The target is a WY domain-containing protein from Phytophthora parasitica, the RxLR effector PexRD54, though the sequence here may cover just one domain. The site is a mostly helical surface toward the N-terminal end of that sequence, with some loop residues at its edges.

Target sequence: MIDTFRTNFDDAFLAKMFVNAKEIPAMEQLATKLQADQLQRWLANRDTPDDIFRALKLNAAVDDVLANPLLNTWATYLEDFNAKFPRSKVSMIDTFREFFGDKALVKMLVAAKEVASTKKIAMDLETSLINKWILTKKTPTIVSKSLGTDEGSAKLLKSYTTLYMKTYGG

The starting design is an 82-residue minibinder: MLTKIDKKLLKKVEKLARKKWKEFIKENKGKKGYTKEEGKEQLFEILGDALDKHKPDPDKYPNPDEIAKAILKIFQKMAKEL

Every structure and outcome here is a computed view of the interface, not something measured at the bench. Each trial makes its swaps in the binder and is compared with the baseline, meaning the best design so far.

## Trial 1: A79→E

It would seem from the prediction that A79→E lowers affinity. A79, in the binder's helix 3, has no stable contact with the target, and the glutamate variant cannot be placed reliably, so the contacts offer no explanation. The starting design remains the baseline.

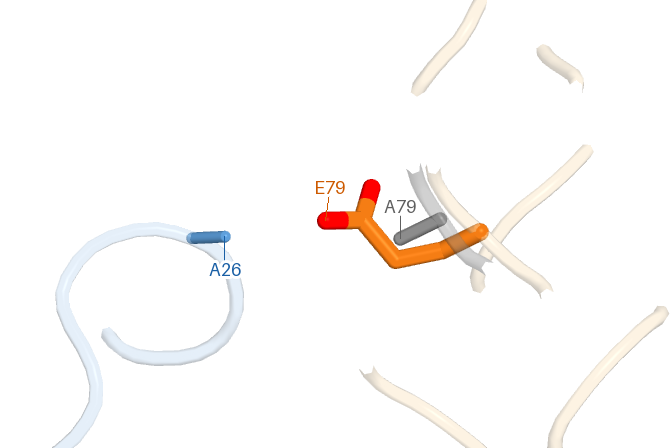
A79→E near target A26, with the old side chain in gray, the new one in orange and the target in blue. Only one of the repeated predictions is pictured each time, with dashes for its possible hydrogen bonds; the text goes by what most predictions agree on, which may be fewer bonds.

## Trial 2: D52→A and P64→K

The variant with D52→A and P64→K is predicted to be strongly affinity-enhancing. In helix 2, D52 lies against target T4 and hydrogen bonds to target N8. Alanine gives up that bond and rests on target N8 and F9. In helix 3, position 64 keeps its contact with target F13, though lysine brings a like charge near target K57.

Removing a carboxylate beside an aromatic patch may help, as may replacing a helical proline, but neither swap is tested alone. Both enter the baseline.

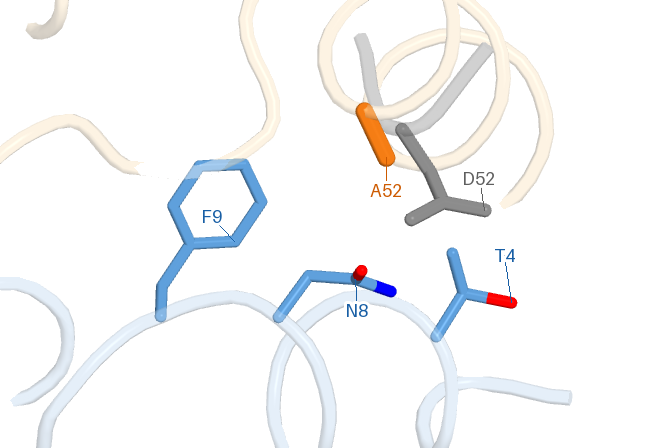
D52→A with target T4, N8 and F9.

## Trial 3: E45→A and D59→N

Applied to the baseline, E45→A with D59→N disfavors predicted binding. E45, in helix 2, touches target M1 and I2 and hydrogen bonds to target T4 and the I2 backbone. Alanine only grazes target M1 and F5. The loop swap D59→N removes a like charge near target D10, but the lost hydrogen bonds plausibly outweigh that relief. Neither swap is kept.

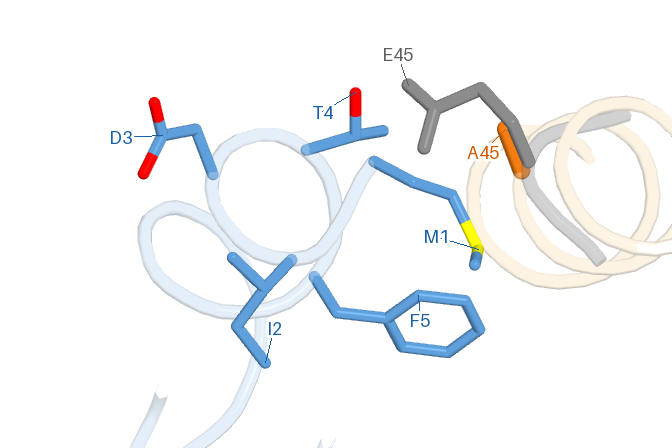
E45→A with target residues M1 through F5.

## Trial 4: E45→K

The E45→K variant probably binds far worse, going by the computed result. Lysine reverses the charge and cannot accept hydrogen bonds as glutamate can at the target's N-terminus. That is only a possible cause, since the variant has no dependable placement to inspect. E45 stays.

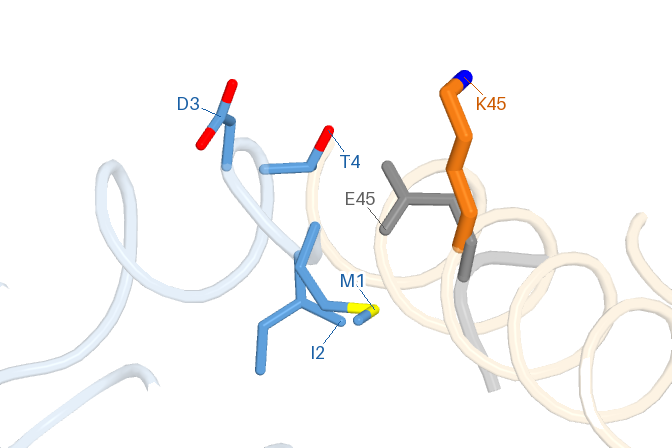
E45→K with target M1, I2, D3 and T4.

## Trial 5: P56→K and A68→F

P56→K with A68→F appears to leave modelled affinity lower. The loop proline brushes target N8 and F9, while lysine finds no lasting partner. In helix 3, phenylalanine at 68 adds target M17 to alanine's contact with F13. However, binder F44, L51 and A52 lose target F18, F9 and N8, respectively. The ring may prop helix 2 away, though the loop swap could also be responsible. Both are dropped.

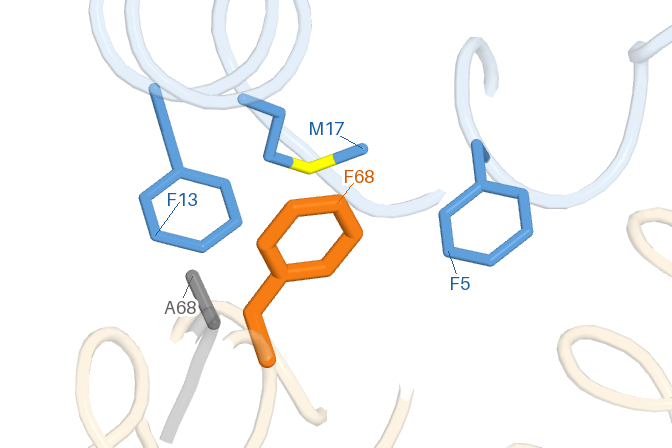
A68→F with target F5, F13 and M17.

## Trial 6: L47→I and D49→E

The L47→I and D49→E variant is computed to be affinity-preserving. Both positions are in helix 2. Either side chain at 47 only skims target F5, while the longer acid at 49 firms up a marginal contact with target T4. Binder K64 also gains a salt bridge to target D10. These additions apparently count for little, and the baseline stands.

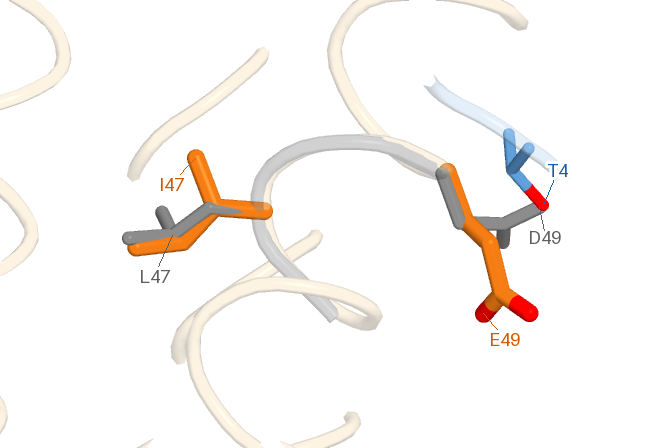
D49→E and L47→I with target T4.

## Trial 7: A68→I and F75→W

Made on the baseline, A68→I and F75→W are predicted to favor binding. Where A68 reaches only target F13, isoleucine also meets K16, M17 and N20. Further along helix 3, tryptophan at 75 keeps target M27 and trades L30 for A26.

Broader nonpolar packing is a reasonable explanation, though the credit cannot be divided. The gain comes despite losses elsewhere, including the salt bridge from binder E41 to target K33. Both swaps carry forward.

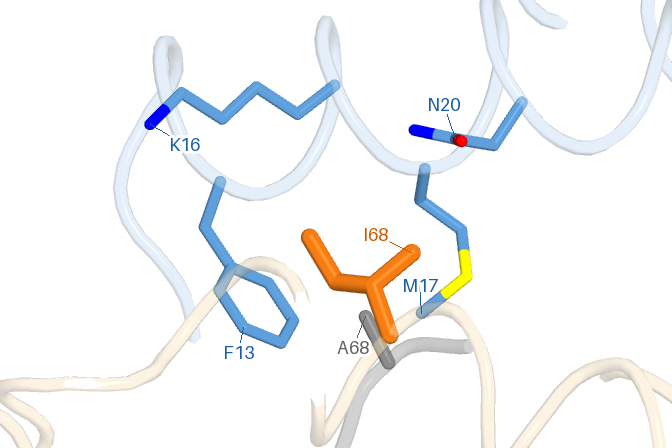
A68→I with target F13, K16, M17 and N20.

## Trial 8: G48→M

The G48→M variant is expected to bind better. Glycine, in helix 2, has no side chain and hardly reaches target T4, F5 and F9. Methionine settles against target F5, F9 and M17, suggesting that its flexible, nonpolar chain fills an empty hydrophobic space. Binder I71 also picks up target M17 and the E41 salt bridge returns, while binder E45 loses contacts with target I2 and T4. M48 joins the baseline.

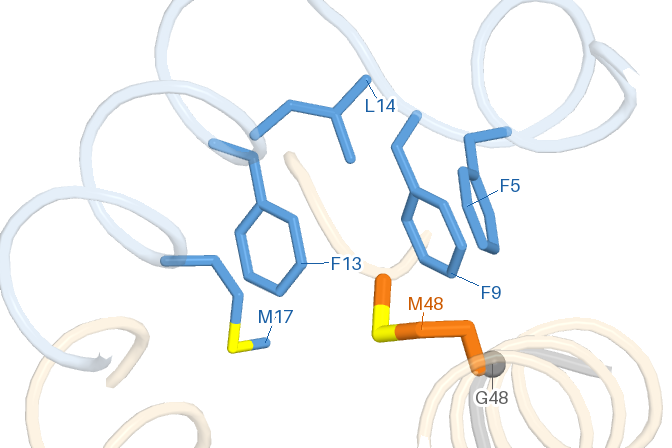
G48→M with target F5, F9, F13, L14 and M17.

## Trial 9: K64→Q

It would seem that K64→Q leaves predicted affinity where it was. Both side chains lean on target F13 from helix 3, so the positive charge looks dispensable. The baseline keeps K64.

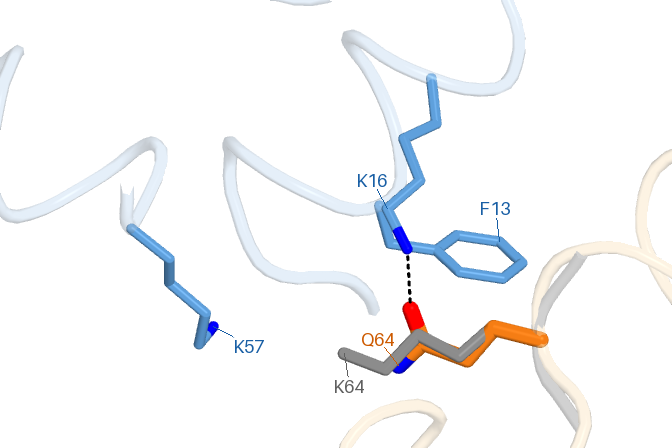
K64→Q with target F13, K16 and K57.

## Trial 10: E41→A and L51→T

The pair E41→A and L51→T is modelled as affinity-preserving. In helix 2, alanine at 41 retains target L30 but loses M1 and the K33 salt bridge. Threonine at 51 retains target F9 but loses F13. Those contacts appear to be secondary, and neither swap is adopted.

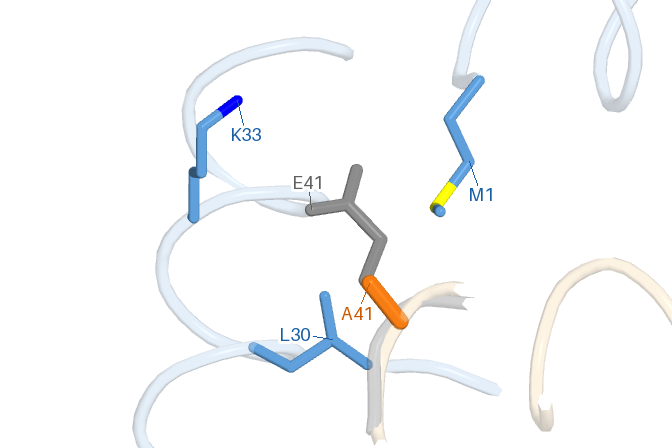
E41→A with target M1, L30 and K33.

## Trial 11: E41→K and I68→V

Applied to the baseline, E41→K with I68→V is binding-neutral in the prediction. Lysine at 41 still touches target M1 and L30, without the salt bridge. Valine at 68 covers target F13, K16, M17 and N20 just as isoleucine does, so a smaller branched side chain seems sufficient. The baseline is unchanged.

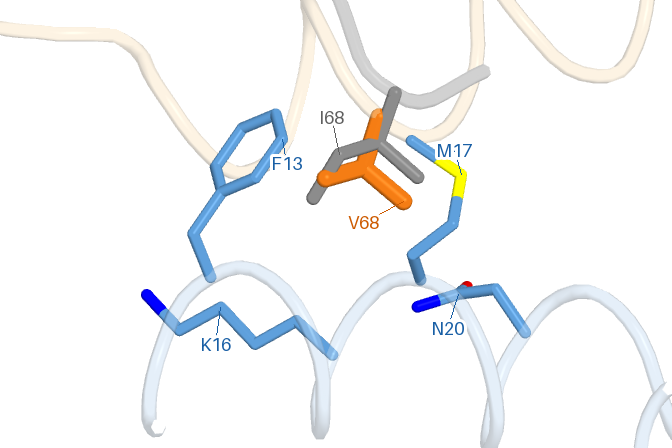
I68→V with target F13, K16, M17 and N20.

## Trial 12: E45→L and L72→Y

The variant with E45→L and L72→Y is predicted to bind far worse. Position 45 touches target F5 before and after. In helix 3, L72 nestles among target M17, N20, A21, I24 and M27. Tyrosine keeps A21, I24 and M27 and hydrogen bonds to the M17 backbone, but the binder shifts. Its K40 loses a hydrogen bond to the target A26 backbone, and its F44 loses target F5 and F18.

Tyrosine may be too large for this hollow, although losing E45 could contribute. Both swaps are discarded.

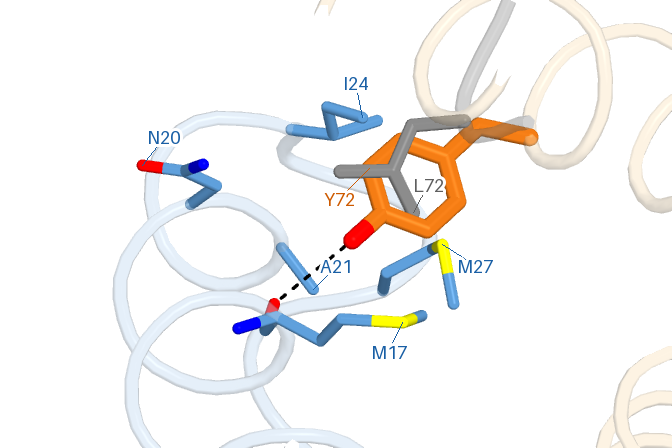
L72→Y with target M17, N20, A21, I24 and M27.

## Trial 13: M48→K and I68→F

M48→K with I68→F appears to leave computed affinity much lower. No reliable bound arrangement emerges, so only the old contacts can guide us. Lysine would put a charge against target F5, F9 and M17, and phenylalanine could crowd the surface around target F13 and M17. Either could do harm, and neither is kept.

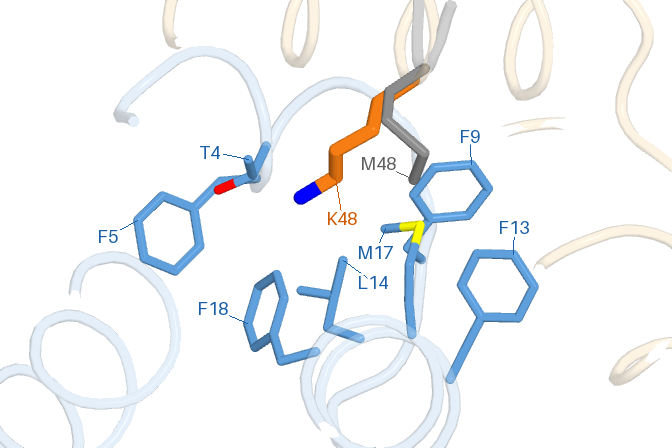
M48→K with target residues including F5, F9, F13 and M17.

## Trial 14: E41→Y and I71→T

The E41→Y and I71→T variant is predicted to preserve affinity. Tyrosine at 41 keeps target L30, gives up M1 and K33, reaches L34 and hydrogen bonds to D3. In helix 3, threonine at 71 nearly loses isoleucine's contact with target M17. The effects may cancel, or both may be small. The baseline holds.

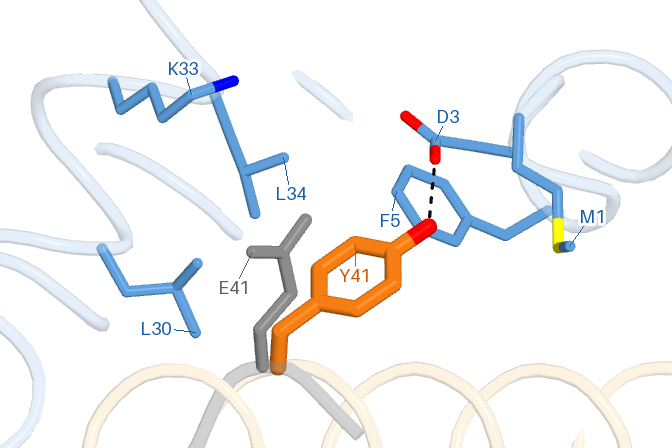
E41→Y with target M1, D3, F5, L30, K33 and L34.

## Trial 15: K69→P

On the baseline, K69→P is modelled as binding-neutral. K69 only brushes target N20, and proline makes no consistent contact. Elsewhere, binder K55 and N63 gain hydrogen bonds while E45 and P58 lose packing. Proline usually strains a helix, so this tolerance in helix 3 should not be generalized. K69 stays.

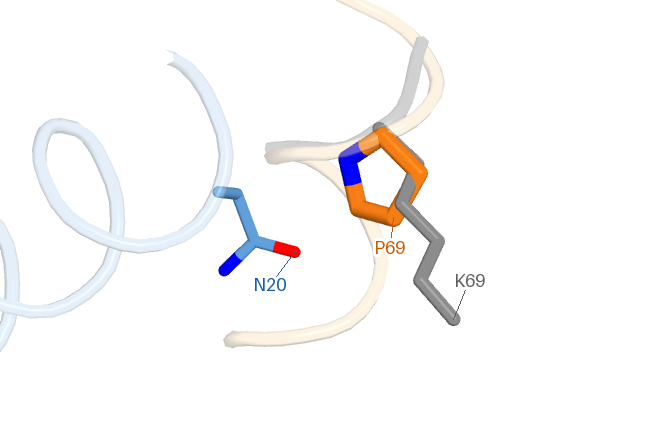
K69→P near target N20.

## The resulting design

The best design overall carries G48→M, D52→A, P64→K, A68→I and F75→W. It is predicted to bind far better than the start, with a confidently modelled interface.

Final sequence: MLTKIDKKLLKKVEKLARKKWKEFIKENKGKKGYTKEEGKEQLFEILMDALAKHKPDPDKYPNKDEIIKAILKIWQKMAKEL

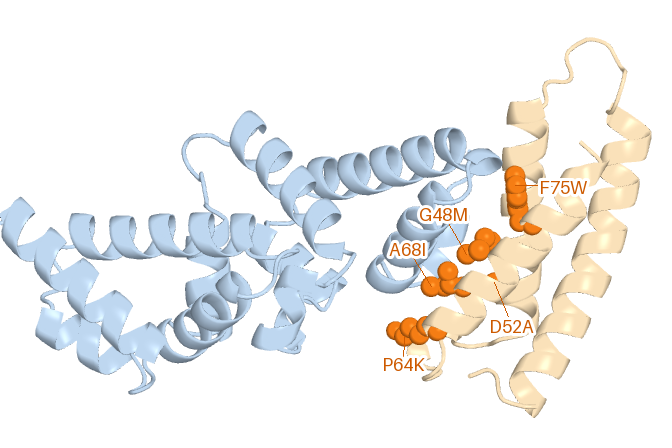
The whole final complex, with the target in pale blue, the binder in pale orange and side chains that differ from the start as orange spheres.

The predictions favor a closely fitted nonpolar face across binder helices 2 and 3. On helix 2, aromatic F44 and flexible M48 together cover target F5, F9, M17 and F18, with a small alanine at 52 alongside. On helix 3, isoleucine or valine at 68 suits target F13 and M17, leucine at 72 fits around target A21 and I24, and an aromatic at 75 covers target M27.

At the binder's rim, positions 41 and 64 tolerate changes of charge, while glutamate is the safest choice at 45, since every variant replacing it fares worse. The predictions also argue against a charge at 48 and bulky rings at 68 or 72, though each of those warnings comes from paired swaps.